# A helical minibinder against a CopY-family repressor

A leucine at the very end of the target chain is this site's most distinctive residue, offering both a greasy side chain and a backbone free to accept hydrogen bonds. The target is a CopY-family transcriptional repressor from Flavobacteriia, possibly just one domain of it. All structures and changes in binding here are computed, not measured.

Target sequence: MERLTPAEEKVMLRLWKLEKSTVKEIVDLYPNPKPAYNTVSTIVRILERKKFIKHKPMGRGYIYLPKISRDQYRDYLADYILKDYFDGSRNEIVSFYNSTASLSEIL

Starting binder: SKSMKEVIKEILLELRNQLIPAFDRLLDLRGNDGSSEEEIEEAKEEIEMLFMRFLQYAEKLEKAEEEEEN

Modelled complex:
Amino acid sequence: MERLTPAEEKVMLRLWKLEKSTVKEIVDLYPNPKPAYNTVSTIVRILERKKFIKHKPMGRGYIYLPKISRDQYRDYLADYILKDYFDGSRNEIVSFYNSTASLSEIL
Amino acid sequence: SKSMKEVIKEILLELRNQLIPAFDRLLDLRGNDGSSEEEIEEAKEEIEMLFMRFLQYAEKLEKAEEEEEN
Repeated sequence: MERLTPAEEKVMLRLWKLEKSTVKEIVDLYPNPKPAYNTVSTIVRILERKKFIKHKPMGRGYIYLPKISRDQYRDYLADYILKDYFDGSRNEIVSFYNSTASLSEIL
Repeated sequence: SKSMKEVIKEILLELRNQLIPAFDRLLDLRGNDGSSEEEIEEAKEEIEMLFMRFLQYAEKLEKAEEEEEN
């Protein structure tokens, strides 16, 4: 599972809340000032490439649905900060101990 | 009886398991339009505290393993 950028996460959090939606419905859920439709549409295409969402035809357009659940993403985040340090040497744990900047960037 | 290494490994597993609900809370707050920045920062601080404790015990485990190899 690929890591999400903050912009990608904001789109996913809205899609998880809507459960299924058009791009317009995702945009409508943002506070003012809302992002441009094309900005959100581009992020939706990225999320499809990352396999976080899928589309289905609906009328003349598309409806989008999560492929990765919010709970699956939560579990991935919790394991991500720990797993990379145990897959290498244990000396990597000590090195990371002195680098709290990495955790701030993830959160 | 449990060895010191076994106790440390159990503590590490428990800290890992505490991270799951902490991340759940952070994502809930980020997905909620009414959440304040203060609430989000508090959720981040909880994750940071759990992670720092995890690293401290991970260092203790590494030292305990080095001492056995002598």

The 70-residue binder rests two helices against a mostly helical site. Helix 1 meets charged and nonpolar residues, including the target's R70, R74 and L82, while helix 2 reaches the target's F86, L103 and terminal L107. Each round mutates the template, meaning the best design so far, and is compared with it. All mutations are in the binder.

## Round 1: E48→R

What does E48→R, a charge reversal in helix 2, do?

Prediction: The mutant scores far above the starting design and becomes the template. E48 touches the target's L103, whereas R48 reaches L107 too. Elsewhere, the binder's F23 gains the target's I106, and its L12 and L13 gain I93. A long, positive side chain may suit the target's negatively charged chain end, although no salt bridge appears.

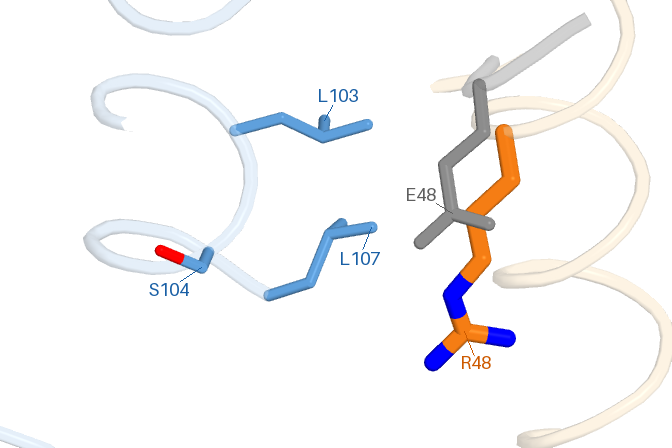
E48→R beside the target's L103, S104 and L107, with the old side chain gray, the new one orange and target residues blue. Each close-up shows one of several predicted models, with close polar atoms joined by dashes; the text counts only contacts that most of the models share.

## Round 2: L27→Y

How does L27→Y fare in helix 1?

Prediction: A much weaker binder is expected. L27 nestles among the target's L13, R70, Y73 and R74, but the tyrosine mutant cannot be placed reliably. The pocket may be too confined for a ring and its hydroxyl.

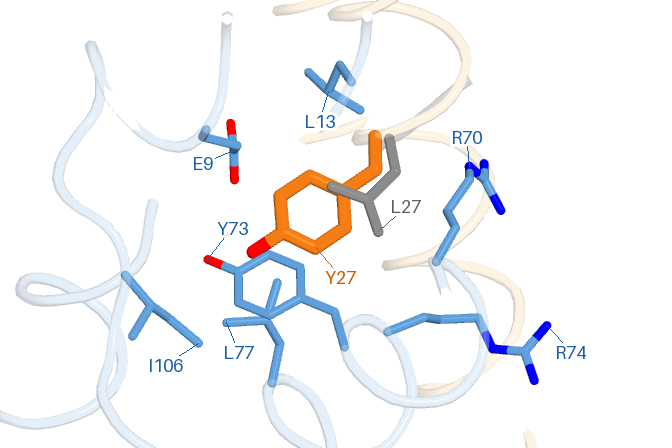
L27→Y overlaid on the template's pose, among the target's L13, R70, Y73, R74 and L77.

## Round 3: I47→V

What follows from I47→V, which trims a carbon from helix 2?

Prediction: The score falls far below the template's. Both residues touch the target's L107, while elsewhere the I93 contacts disappear and binder E65 pairs with target R90. Valine may cover L107 less well, but the contacts do not explain so large a drop.

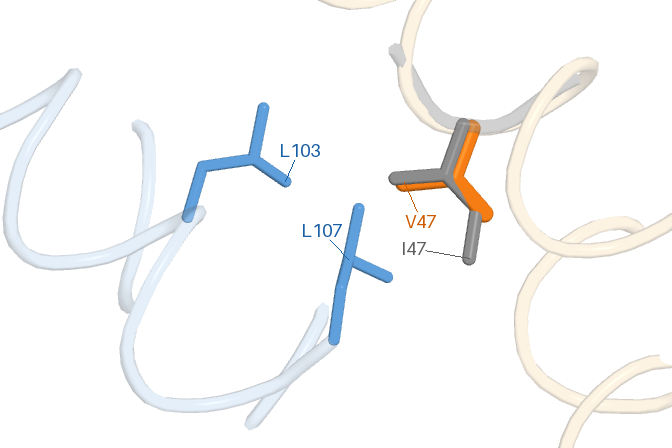
I47→V near the target's L103 and L107.

## Round 4: R16→K and E69→A

What happens with R16→K in helix 1 and E69→A at the end of helix 2?

Prediction: The pair scores below the template. K16 still lies against the target's L82 and F86, but loses arginine's salt bridge to D79 and hydrogen bond to N91. Position 69 makes no lasting target contact in either form. The lost polar bonds could matter, though neither mutation is tested alone.

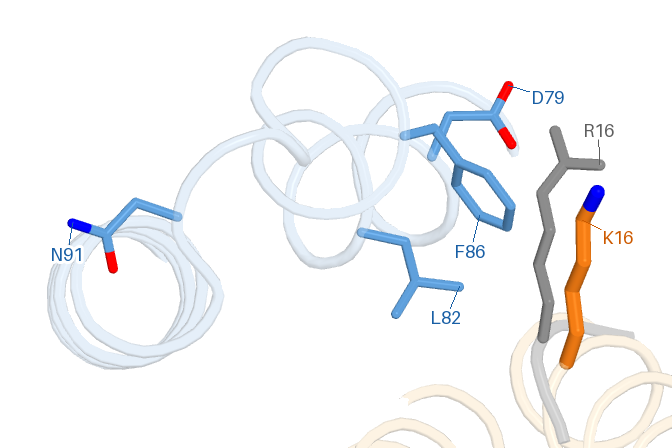
R16→K with the target's D79, L82, F86 and N91.

## Round 5: R30→K

Does R30→K, late in helix 1, make a difference?

Prediction: This mutant is expected to be a weaker binder. R30 both pairs with the target's E9 and hydrogen-bonds to the backbone of L107. Lysine keeps only the salt bridge, perhaps because its single amino group cannot span both partners.

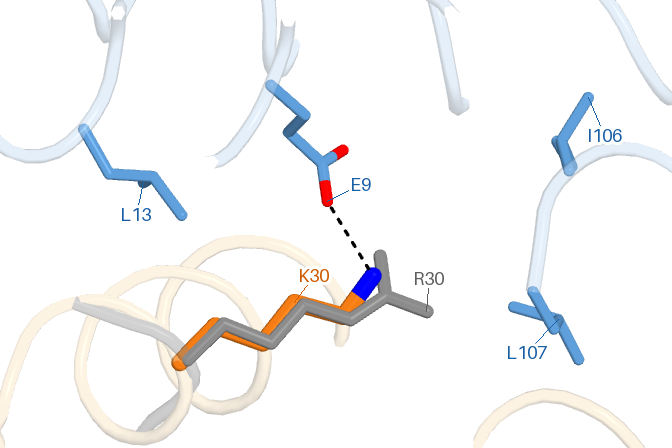
R30→K near the target's E9, I106 and L107.

## Round 6: R48→I

How does helix 2 respond to R48→I?

Prediction: The design scores far below the template. Arginine rests against the target's L103 and L107, while isoleucine yields no dependable pose. Greasiness alone seems insufficient here, and reach or positive charge may be needed.

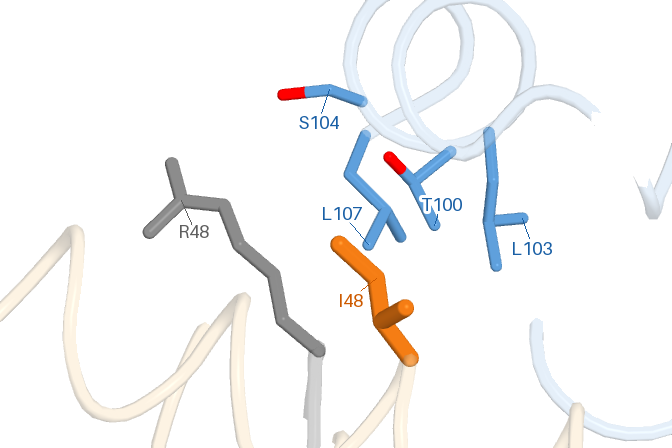
R48→I beside the target's T100, L103, S104 and L107.

## Round 7: I20→K and E59→A

What comes of pairing I20→K in helix 1 with E59→A in helix 2?

Prediction: A stronger binder is expected, and both mutations enter the template. K20 preserves isoleucine's packing against the target's R74 and D75 and adds a salt bridge to D75. E59 has no steady partner, and A59 only grazes the target's E92. The new bridge or the removal of an acid near E92 could help, but their effects cannot be separated.

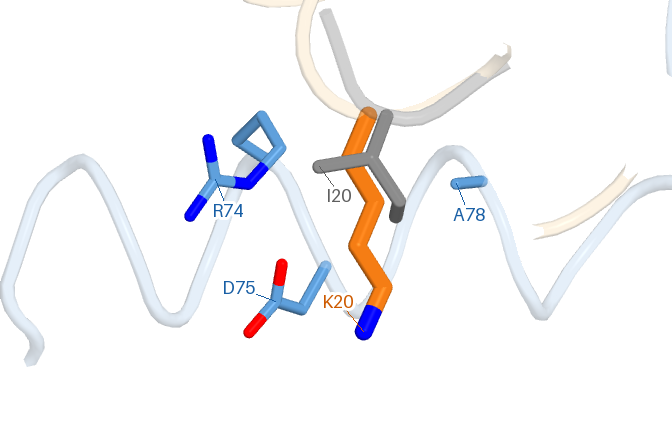
I20→K with the target's R74, D75 and A78.

## Round 8: D33→I

What does D33→I do in the loop between the helices?

Prediction: It scores below the template. D33 pairs with the target's R14 and touches P31, and isoleucine trades both for contact with L29. That nonpolar contact apparently does not replace the salt bridge.

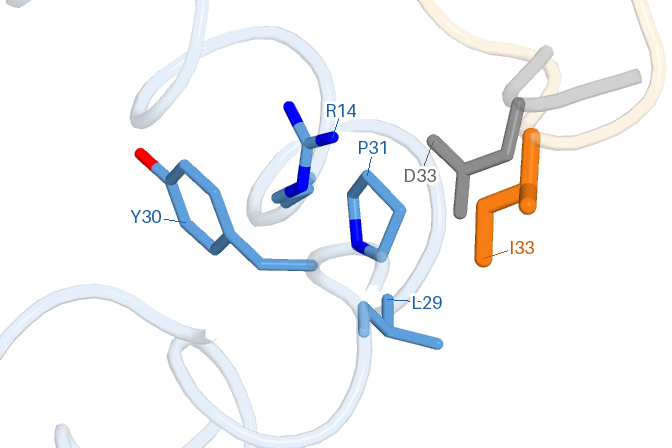
D33→I near the target's R14, L29, Y30 and P31.

## Round 9: R30→K

How does R30→K fare on the current template?

Prediction: The two score about level, and the template stays. Lysine again keeps the bridge to the target's E9 and loses the bond to L107's backbone. Since the same loss accompanies a drop in round 5, that bond is not consistently important.

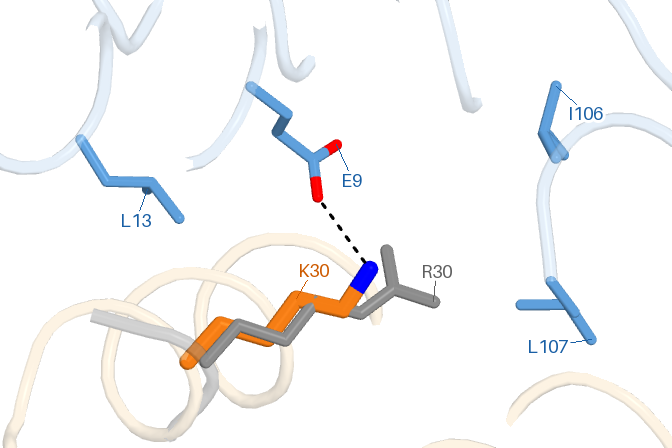
R30→K beside the target's E9, L13, I106 and L107.

## Round 10: L27→V

What is the effect of L27→V in helix 1?

Prediction: The expected result is a far weaker binder. Leucine contacts the target's L13, R70, Y73, R74 and L77, whereas the valine mutant has no trustworthy pose. Valine may be too short for this pocket, and it also favors helices less.

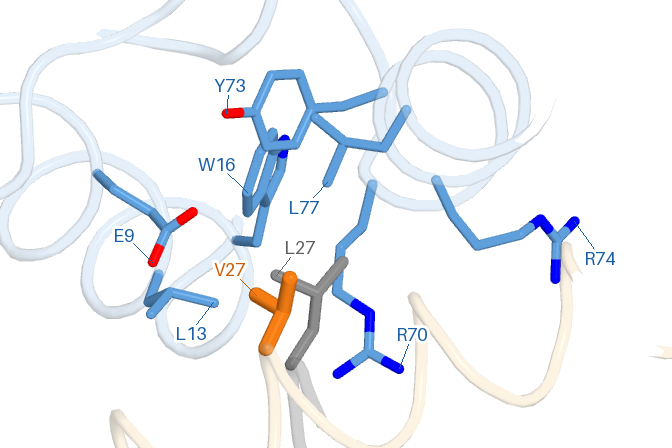
L27→V overlaid on the template's pose, among the target's L13, R70, Y73, R74 and L77.

## Round 11: L19→F

Where does L19→F, in the middle of helix 1, leave the design?

Prediction: It scores below the template. Leucine and phenylalanine both pack against the target's I81 and L82, so the contacts offer no clear explanation. The rigid ring may simply fit less comfortably.

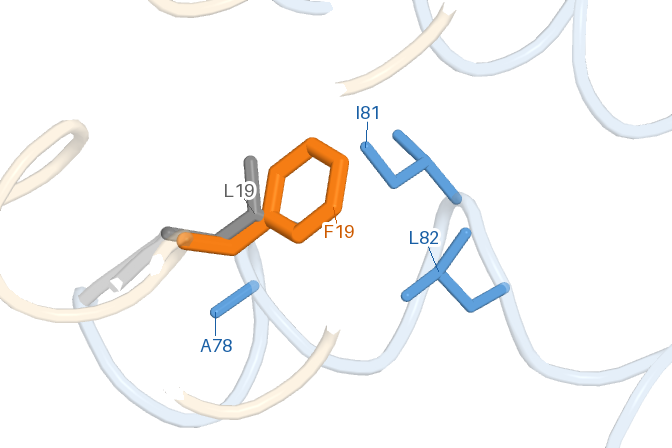
L19→F against the target's A78, I81 and L82.

## Round 12: L27→F and A59→M

What do L27→F in helix 1 and A59→M in helix 2 do together?

Prediction: They are expected to make a weaker binder. F27 keeps all of leucine's partners, M59 gives up the faint contact with the target's E92, and binder D33 loses its bridge to target R14. Neither mutation is isolated, but the result fits a preference for leucine's shape at 27.

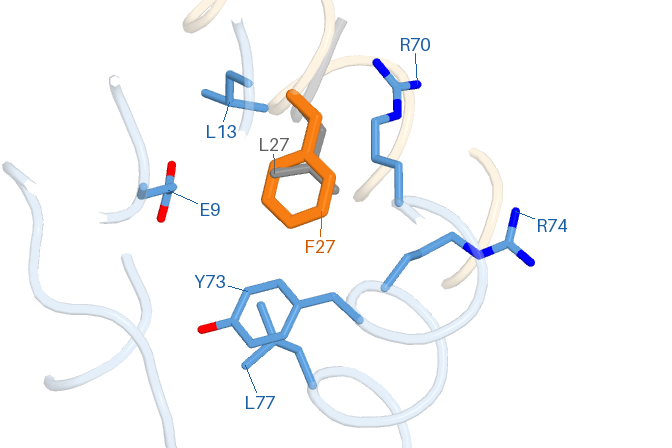
L27→F among the target's L13, R70, Y73, R74 and L77.

## Round 13: L55→V

How does L55→V play out in helix 2?

Prediction: The mutant scores above the template and replaces it. Valine keeps leucine's contacts with the target's Y85 and F96, and the binder's M52 now reaches F96 too. The helix may settle differently against these aromatic rings, though the contacts reveal little else.

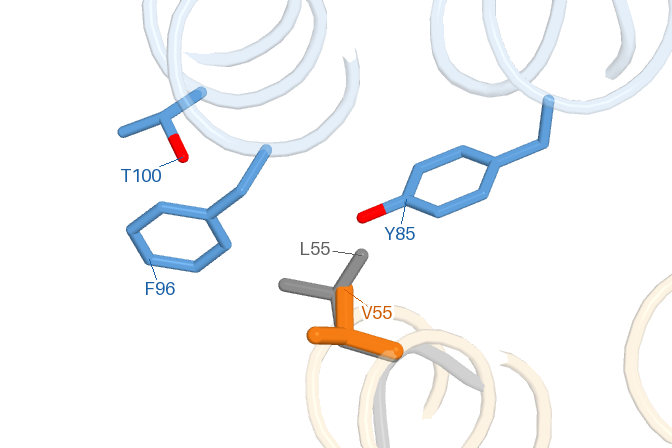
L55→V near the target's Y85, F96 and T100.

## Round 14: F23→L and V55→A

What happens when F23→L and V55→A shrink a side chain on each helix?

Prediction: The combination scores below the template. L23 keeps the target's L77, A78 and I81 but exchanges I106 for R74. A55 retains the target's F96 and loses Y85. Thinner nonpolar packing at either position could be responsible.

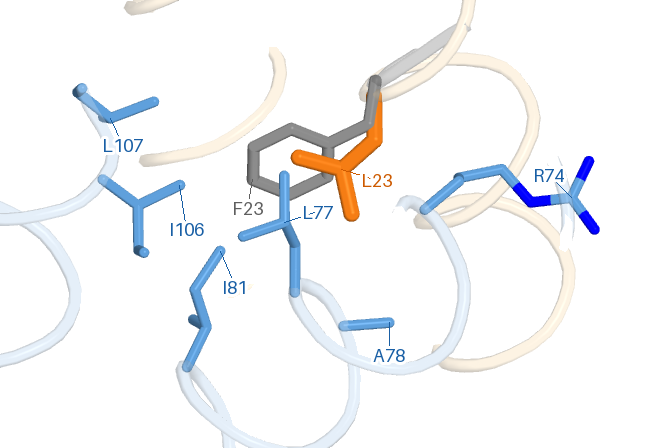
F23→L with the target's R74, L77, A78, I81, I106 and L107.

## Round 15: D33→I

What does the loop mutation D33→I do on this template?

Prediction: A weaker binder is expected. Isoleucine keeps the target's P31 this time but cannot pair with R14, and binder L27 loses target Y73. The missing salt bridge is common to both tests, making it the likeliest cause.

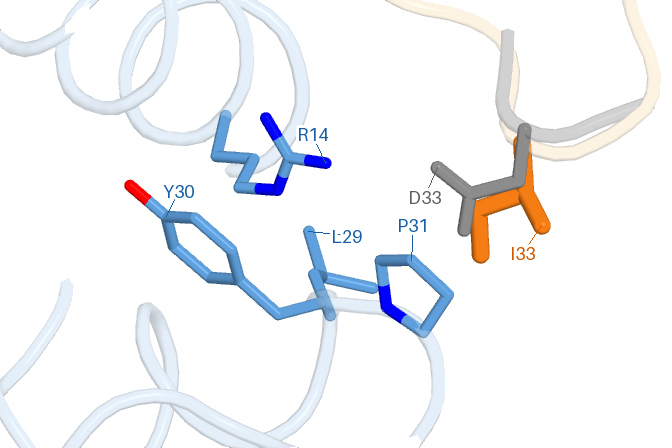
D33→I beside the target's R14, L29, Y30 and P31.

## Round 16: V55→F

How does V55→F, an aromatic ring in helix 2, compare?

Prediction: Its score roughly matches the template's, so valine stays. F55 adds the target's L82, S95 and S99 to valine's Y85 and F96, while binder F51 shifts from L82 to F96. The extra contacts bring no clear gain, and size alone does not explain this position's preferences.

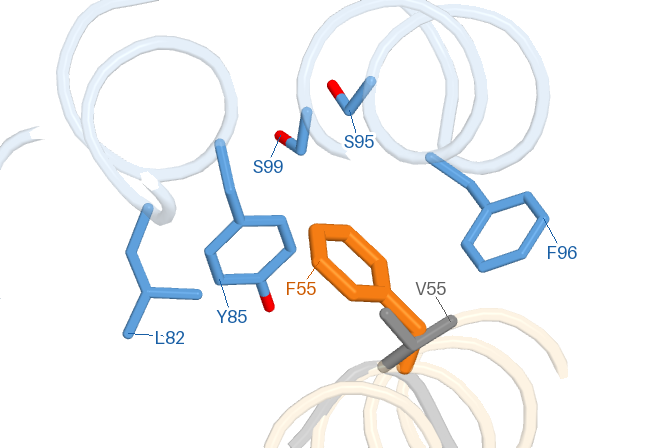
V55→F among the target's L82, Y85, S95, F96 and S99.

## Round 17: D33→W and R48→L

What results from D33→W in the loop plus R48→L in helix 2?

Prediction: The design is expected to be a much weaker binder. In the template, D33 meets the target's R14 and P31, and R48 touches L107. The mutant's pose is too uncertain to interpret. Either change could hurt, since isoleucine alone lowers the score at each position.

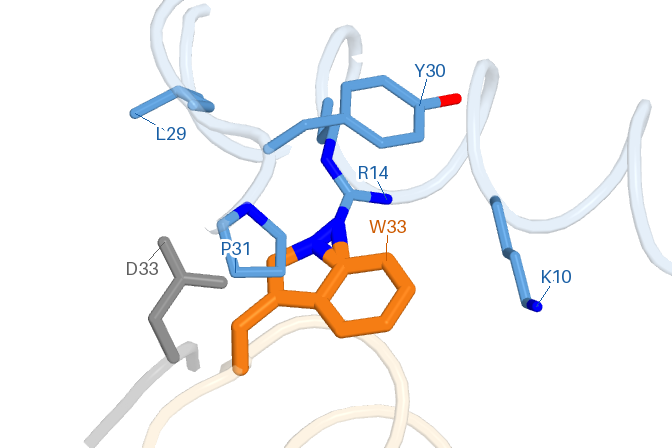
D33→W near the target's K10, R14, L29, Y30 and P31.

## Round 18: R16→K and F54→Y

How do R16→K in helix 1 and F54→Y in helix 2 fare together?

Prediction: The score is essentially unchanged, and neither is kept. Unlike in round 4, K16 holds the bridge to the target's D79, along with L82 and F86. Y54 keeps the target's L82 and Y85 but loses F86. The bridge may matter more than which basic residue supplies it.

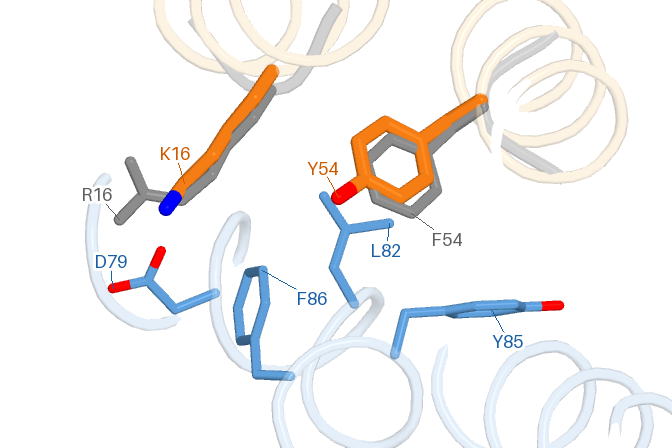
R16→K and F54→Y with the target's D79, L82, Y85 and F86.

## Round 19: D24→F and F51→V

What is the outcome of D24→F in helix 1 with F51→V in helix 2?

Prediction: The pair scores far below the template. D24 forms salt bridges with the target's R70 and R74, and F51 covers L82, S99, T100 and L103. No reliable pose emerges for the mutant. Losing either the charge pairing or the ring's bulk could account for this.

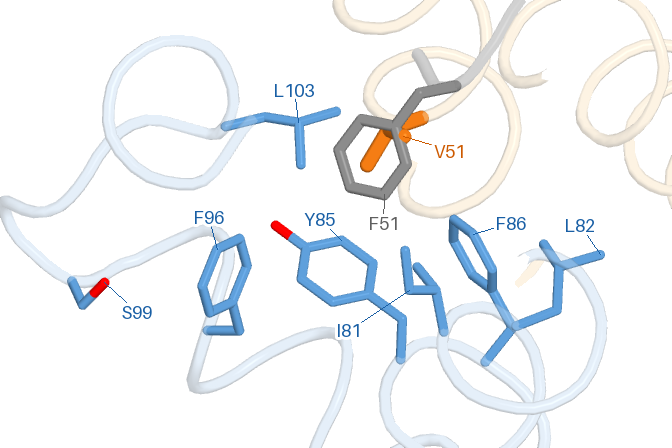
F51→V near the target's I81, L82, F96, S99 and L103.

## The resulting design

The best design comes from round 13 and carries I20→K, E48→R, L55→V and E59→A. It has a confidently modelled interface and is expected to be a much stronger binder than the starting design.

Final binder: SKSMKEVIKEILLELRNQLKPAFDRLLDLRGNDGSSEEEIEEAKEEIRMLFMRFVQYAAKLEKAEEEEEN

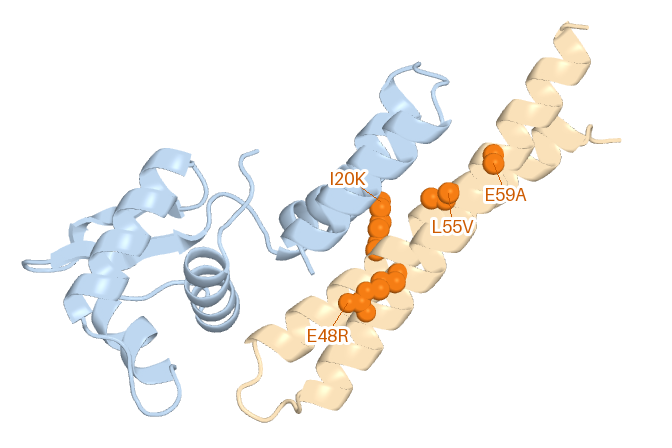
The final complex, with the target pale blue, the binder pale orange and the mutated side chains as orange spheres.

## What this target wants

The predictions favor a closely fitted nonpolar core. On the binder, that means leucine at 27 in the target's L13/Y73/L77 pocket, leucine at 19 against I81 and L82, and isoleucine at 47 against L107. Phenylalanines at 23 and 51 look worth keeping, although they are only mutated in pairs. At 55, valine or phenylalanine suits the target's Y85 and F96.

Around this core, the predictions favor arginine at 48 by the target's chain end, and complementary charges elsewhere. Basic residues at binder positions 16, 20 and 30 face the target's D79, D75 and E9, while aspartates at 24 and 33 face R70/R74 and R14. The evidence for 16, 20 and 24 comes only from paired mutations.

The changes to avoid, on these predictions, are resizing L27, shortening I47, enlarging L19 and making 33 or 48 nonpolar.